Reading a minibinder interface against a DUF4440 protein

Our target is a DUF4440 domain-containing protein from Bacteroidota. The site we are looking at is built mostly from strands and loops, with a small contribution from helix, and it mixes aromatic, aliphatic and charged side chains.

Here is the target: MKKVLKLLLVFLILISTEAHTQTKSKEIMEADKIAIEKSQILAVTRQFTKLMIDRDITGLNKIVDLNFTLTHITGYVQSKEEWFSEIDKESMKYYSYEEVKTAVTIDGDKAIFTGQNLLDARIWGTRNNWRLQQTMNLEKRNGNWIILKSVASVF

And here is our starting minibinder, 77 residues long: MSFKEQLNELVEAVKDPSKTEEEIYDMLKKLYASSDLKEQISIGMAVLHALMGNEDRKPWKKLRKLAKKTIKEALNA

Predicted structure:
């Protein structure tokens, strides 16, 4: 009788420790998924900035939504086609950038990226080292993060 | 009137063929005087954008120079 009670207690302890271990394993796997997705979002937003500096409109079109918009610090909303035209005509010309701060928030297949950059650009006839924050909405589609819009503000 | 509304009024004035460069220059200076540094950058950029998109206004050097100066001073403040 005492041996059976000790075996039941050991069995109950083993069941409890296995359940606790599986809960921790799921939490670790979810954290790893989040970290991987944040890295992917940082990669695509950095690619976006590189492509606009390189004036690679074909490359930009592959990573942005069909209805992508760019909102300037003035509040003016550009269509994708208008912005691509301004890049092509060099009425908006980007030379280089320095990344100051980034942040990523993920909610399922949606994400928000914020990036604060010192951007060397000639915009509408004036060249400055602009202190710009880009706030981007992203959506995961078929395993890839696509940029839906970018909103600029001054930091 | 909010800053956004006043900025839109200024932008529409640049597009309005009945407005003179001097009238718009005075509108810009007035809005600038009541604006913070971030707003001052937006004023200059909005005027430059409106001037670029409006062929009738391409020769307006005084307004363009003021808009560029406004941006540069606010960025370096």
């Amino acid at each position: 009788m005492k041996k059976v009670l000790k075996l039941l207690l050991v069995f109950l302890i083993l069941i409890s420790t296995e359940a606790h271990t599986q809960t921790k394993s799921k939490e670790i796997m979810e954290a790893d998924k989040i970290a991987i997705e944040k890295s992917q979002i940082l990669a695509v937003t950095r690619q976006f900035t590189k492509l606009m500096i390189d004036r690679d409109i074909t490359g930009l079109n592959k990573i942005v939504d069909l209805n992508f918009t760019l909102t300037h610090i003035t509040g003016y909303v550009q269509s994708k086609e208008e912005w691509f035209s301004e890049i092509d005509k060099e009425s908006m010309k980007y030379y280089s950038y320095e990344e100051v701060k980034t942040a990523v928030t993920i909610d399922g297949d949606k994400a928000i990226f914020t990036g604060q950059n010192l951007l060397d650009a000639r915009i509408w006839g004036t060249r400055n080292n602009w202190r710009l924050q880009q706030t981007m909405n992203l959506e995961k589609r078929n395993g890839n993060w696509i940029i839906l819009k970018s909103v600029a503000s001054v930091f | 009137m909010s800053f956004k509304e006043q900025l839109n009024e200024l932008v529409e004035a640049v597009k309005d063929p009945s407005k003179t460069e001097e009238e718009i220059y005075d509108m810009l200076k007035k809005l600038y005087a009541s604006s913070d540094l971030k707003e001052q950058i937006s004023i200059g950029m909005a005027v430059l954008h409106a001037l670029m998109g409006n062929e009738d206004r391409k020769p307006w050097k005084k307004l363009r120079k003021l808009a560029k100066k406004t941006i540069k001073e606010a960025l370096n403040a």

The binder meets the site with its third and fourth helices. At each step we compare one change with the best design so far, which I'll call the reference. All the structures and binding effects are computed estimates, still to be confirmed by experiment.

1. It is H49E that we consider first, and predicted binding worsens sharply. In the reference, the binder's His49, on helix 3, rests against the target's Tyr76 and Trp124. With glutamate, the binder can't be placed reliably. My inference is that a negative charge is a poor substitute for a ring among aromatics, especially with the target's Glu82 nearby.

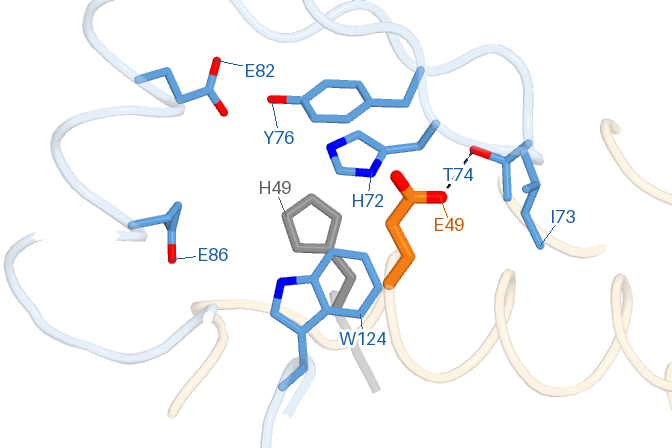
H49E beside target Tyr76, Glu82 and Trp124, with the old side chain gray, the new one orange and target residues blue. The close-ups each come from a single predicted structure, whose polar contacts are dashed; the text follows the consensus of the predictions, so the two can differ.

2. If I had to sum up the prediction for L48P in a word, it'd be worse, and by a long way. The binder's Leu48 lies against the target's Thr126, while the variant has no trustworthy bound arrangement. Proline lacks the backbone hydrogen that a helix relies on, so it probably distorts helix 3.

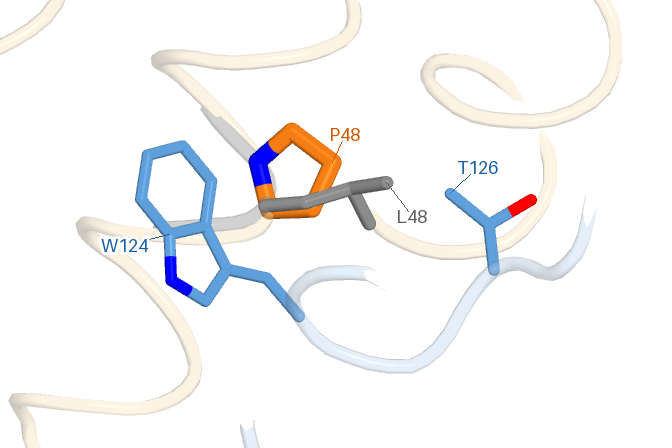
L48P overlaid on the earlier design's pose, with target Trp124 and Thr126.

3. Engagement of the target by the M45S variant is predicted to fall steeply. Met45, on the binder's helix 3, nestles among the target's Ile73, Ile123, Trp124 and Trp130. With serine, no convincing complex emerges. A small polar side chain presumably leaves that hydrophobic cluster unfilled.

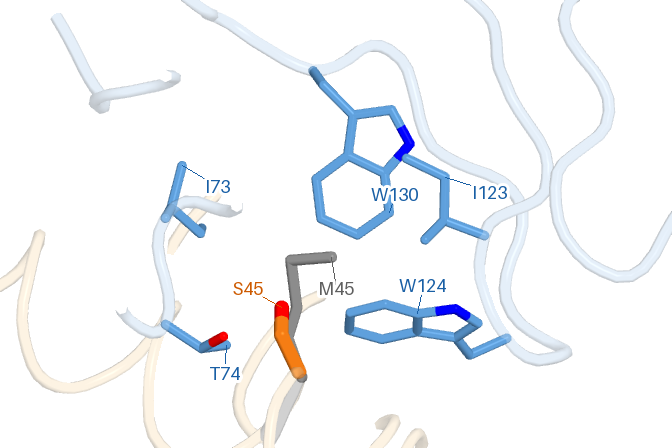
M45S overlaid on the earlier design's pose, with target Ile73, Ile123, Trp124 and Trp130.

4. With W60F in place, the binder is expected to bind the target more readily. Position 60 sits in a binder loop, where neither tryptophan nor phenylalanine keeps in touch with the target, so the contacts don't explain the gain. We carry Phe60 forward in the new reference.

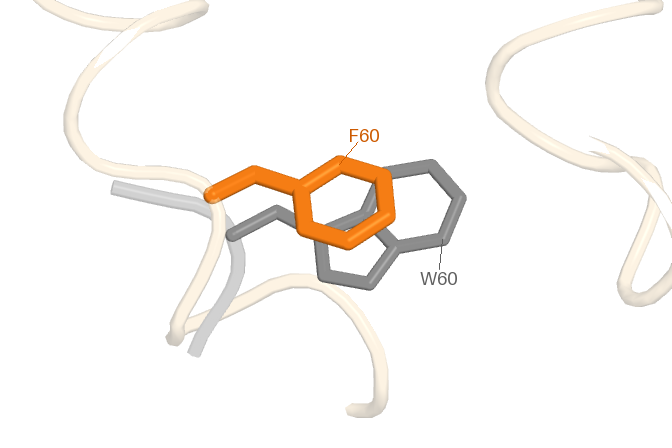
W60F, with no target residue close enough to be drawn.

5. Relative to the reference, S42I is predicted to bind better. Ser42, on the binder's helix 3, hydrogen-bonds to the backbone of the target's Ile73; isoleucine presses against that residue instead. Elsewhere, binder Lys38 loses its hydrogen bond to the backbone of target Val154, and binder Ile41 and Met52 part from target Ile73 and Ser91, respectively. A well-fitted nonpolar contact seems to outweigh those losses, and Ile42 joins the reference.

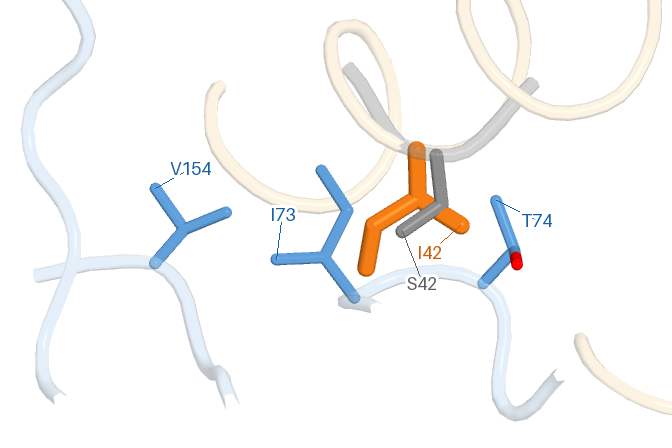
S42I with target Ile73, Thr74 and Val154.

6. Swap in G53K and we end up with a stronger predicted binder. Glycine at this helix 3 position has no lasting contact with the target. Lysine reaches across to form a hydrogen bond with the target's Tyr76 and a salt bridge with its Glu82. Pairing a long, positive side chain with that acid likely accounts for the gain, and we keep Lys53.

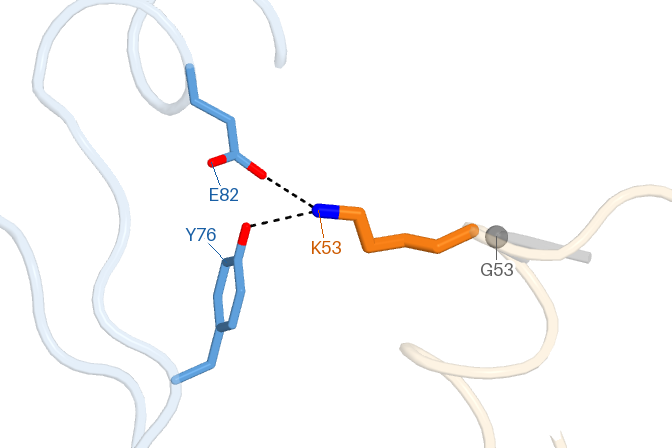
G53K with target Tyr76 and Glu82.

7. It is L75E that comes next, and computed binding worsens. Leu75, on the binder's helix 4, leans on the target's Asn128 and Trp130 and makes a backbone hydrogen bond to its Arg131. Glutamate offers only a hydrogen bond to Asn128. Binder Ile41 also leaves Trp130, and binder Leu48 and Lys68 leave target Thr126. A charge beside the tryptophan seems to loosen the surrounding packing, so leucine stays.

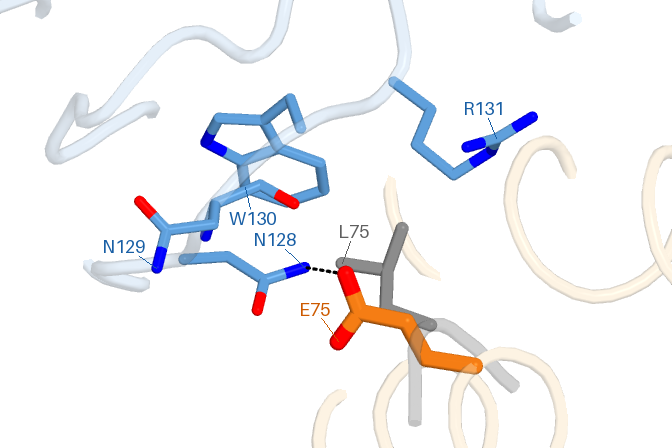
L75E with target Asn128, Trp130 and Arg131.

8. My one word for L7V would be neutral, as far as the prediction goes. Leu7, on the binder's helix 1, only grazes the target's Thr74, and the shorter valine makes no regular contact. Binder Ile41 also slips off target Trp130. Neither contact appears essential, and the reference stands.

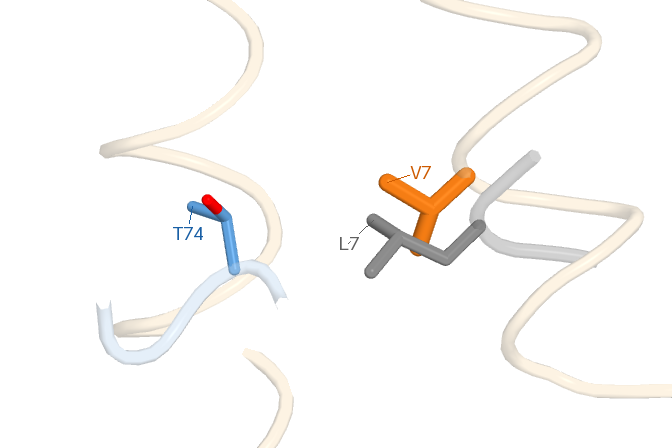
L7V with target Thr74.

9. Engagement by the H49I variant, as modelled, drops a great deal. Yet isoleucine still touches the target's Tyr76 and Trp124, as histidine does, and both it and binder Met45 pick up target Thr74. The contacts alone don't account for such a loss. I suspect a branched aliphatic group can't stand in for histidine's flat, polar ring.

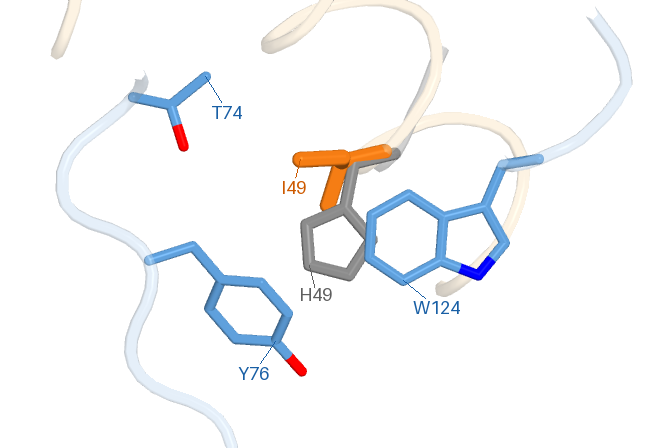
H49I with target Thr74, Tyr76 and Trp124.

10. Given K72S, the binder is predicted to bind the target as before. Lys72, on the binder's helix 4, just brushes the target's Arg127 and Asn128, and serine brushes only Asn128. Such glancing contacts probably contribute little. The reference keeps its lysine.

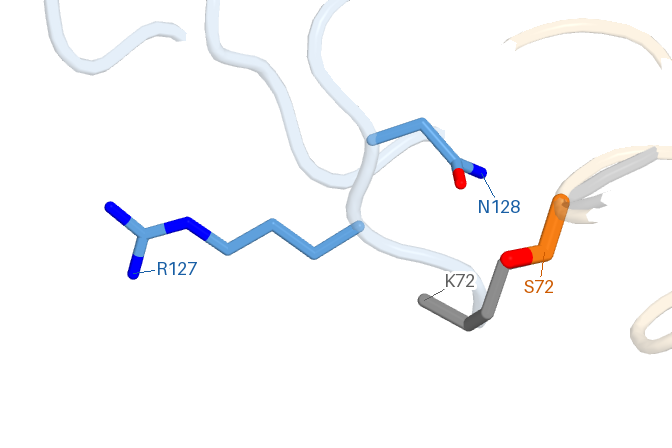
K72S with target Arg127 and Asn128.

11. Compared with the reference, H49R is expected to bind worse. Arginine preserves histidine's packing against the target's Tyr76 and Trp124, and adds a hydrogen bond to Tyr76 and a salt bridge to target Glu82. But notice that the binder's Lys53 loses those very interactions. Arginine apparently takes over its neighbor's partners, so we give up the ring and get nothing new.

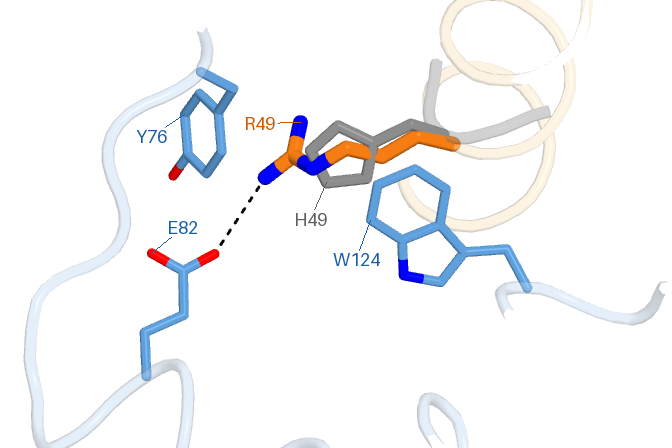
H49R with target Tyr76, Glu82 and Trp124.

12. Put in I42L and the design comes out a weaker binder in the prediction. Both isomers sit against the target's Ile73. Binder Ile41 loses target Trp130, but that also happens in step 8 without evident cost. The contacts leave this result unexplained, though isoleucine's branch close to the backbone may simply fit better.

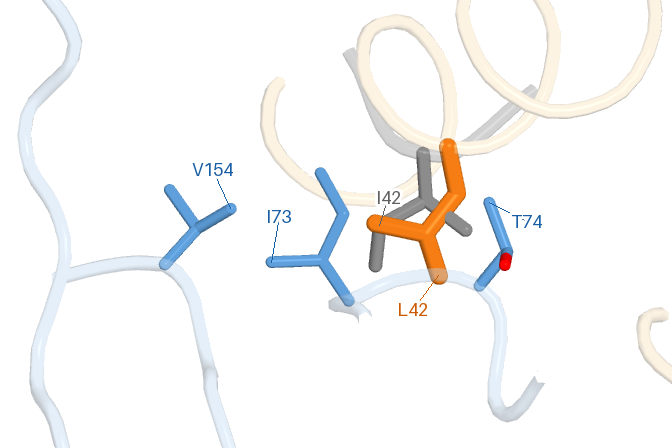
I42L with target Ile73, Thr74 and Val154.

13. It is I24V we turn to now, and predicted binding holds. Position 24 is on the binder's helix 2, and neither side chain has a persistent contact with the target. Trimming one carbon there seems to go unnoticed at the interface, and we stay with isoleucine.

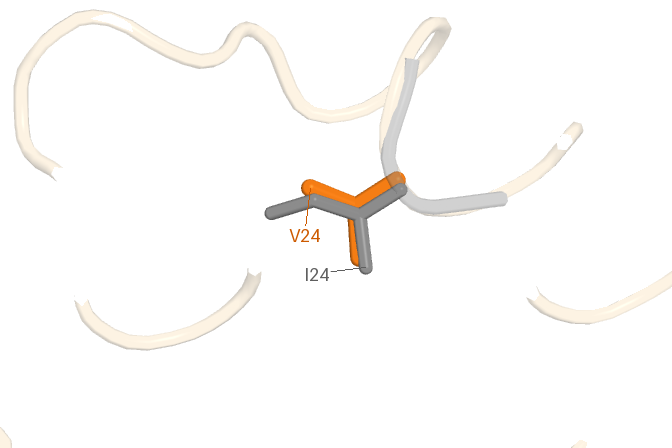
I24V, with no target residue near enough to show.

14. Summing up M45F in a word, I'd call the computed effect neutral. Phenylalanine keeps all of methionine's partners and adds the target's His72 and Thr74. Binder Ile42 gains Thr74 as binder Ala46 loses it, and binder Leu48 gains target Trp124. Set beside serine, this suggests the cluster needs hydrophobic bulk but accepts different shapes. Met45 remains in the reference.

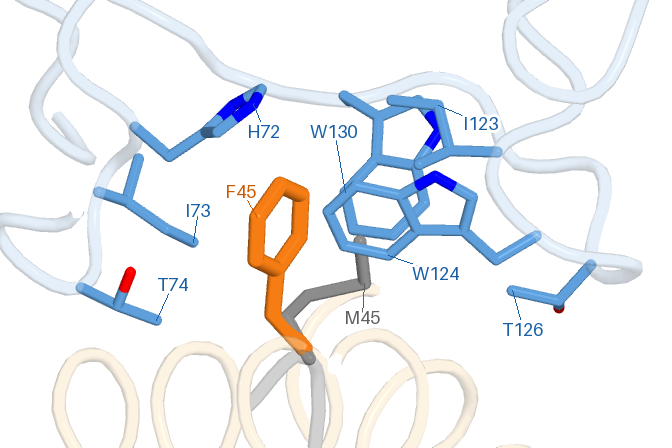
M45F with target His72, Ile73, Thr74, Ile123, Trp124 and Trp130.

15. Engagement of the target by the K53R variant is predicted to persist about unchanged. Like lysine, arginine hydrogen-bonds to the target's Tyr76 and forms a salt bridge with its Glu82. Reach and positive charge look like the qualities that matter, and both residues have them. We continue with lysine.

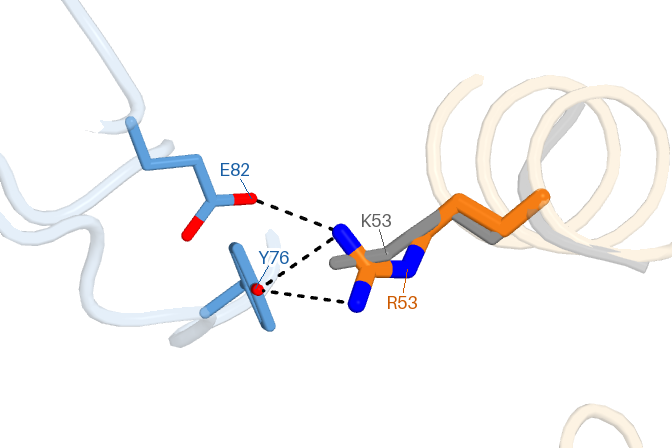
K53R with target Tyr76 and Glu82.

16. Carrying K68A, the binder is expected to bind much as it did. Lys68, on the binder's helix 4, hydrogen-bonds to the backbone of the target's Gly125 and lies along its Thr126. Alanine merely skims Thr126, and binder Ile41 comes away from target Trp130. Perhaps water satisfies those hydrogen-bonding groups about as well as they satisfy each other. The reference is unchanged.

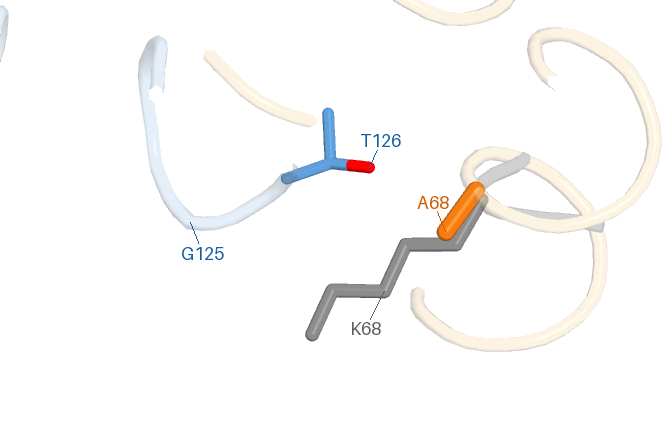
K68A with target Gly125 and Thr126.

17. Against the reference, H49F is modelled as binding worse. Phenylalanine meets the target's Tyr76 and Trp124 just as histidine does, but binder Lys53 loses its hydrogen bond to Tyr76. A ring alone seems insufficient; histidine's smaller size or its polarity may suit this spot better.

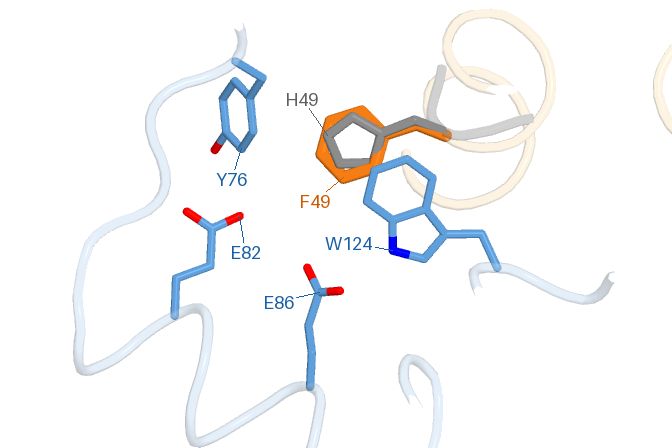
H49F with target Tyr76, Glu82, Glu86 and Trp124.

18. Swap in I71Q and the result is a weaker predicted binder. Ile71, on the binder's helix 4, rests on the target's Trp130. Glutamine keeps that contact and adds a hydrogen bond to target Asn128, while binder Met45 gains target Thr74. However, binder Leu48 and Lys68 both lose their packing against target Thr126. As in step 7, a polar replacement beside Trp130 may disturb more than its hydrogen bond repays.

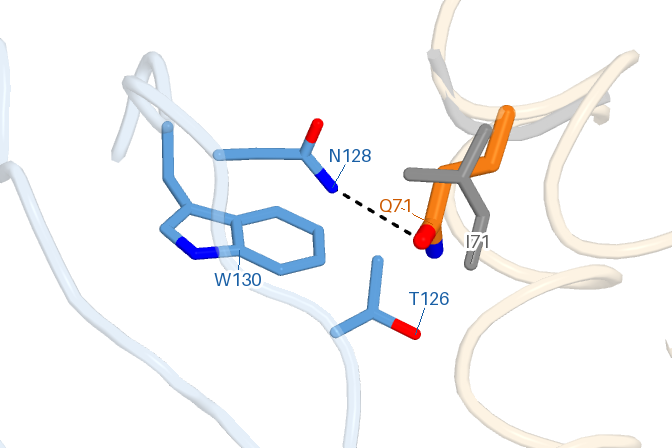
I71Q with target Thr126, Asn128 and Trp130.

The best design overall is therefore the reference from step 6, which combines W60F, S42I and G53K. Its predicted binding is far better than that of the start, and its interface is modelled with confidence.

Here is its sequence: MSFKEQLNELVEAVKDPSKTEEEIYDMLKKLYASSDLKEQIIIGMAVLHALMKNEDRKPFKKLRKLAKKTIKEALNA

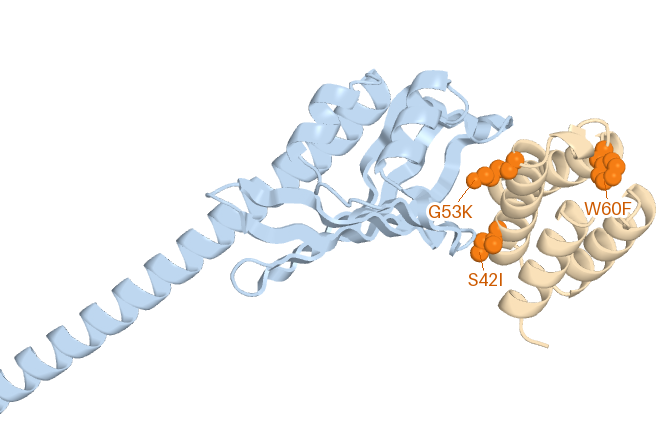
The whole final complex, with the target pale blue, the binder pale orange and side chains that differ from the start as orange spheres.

So what does this target want? The predictions favor a largely hydrophobic face on the binder's helix 3. That means a bulky nonpolar residue at 45, methionine or phenylalanine, for the target's cluster of isoleucines and tryptophans, and isoleucine at 42 against target Ile73. At 49 they prefer histidine, beside target Tyr76 and Trp124, to every replacement tried. At 53 they favor lysine or arginine, reaching target Tyr76 and Glu82. On helix 4, they favor the binder's nonpolar Ile71 and Leu75 against target Trp130. Phenylalanine at binder position 60 is preferred for reasons the contacts don't reveal, while positions 7, 24, 68 and 72 tolerate the smaller residues tried.

The predictions argue against proline in place of the binder's Leu48, a small polar residue at 45, and above all glutamate or isoleucine among the options at 49. They also disfavor serine or leucine at 42, and the polar replacements tried at 71 and 75. On this surface, they tend to reward a new interaction when its chemistry suits the spot and it leaves the central packing intact.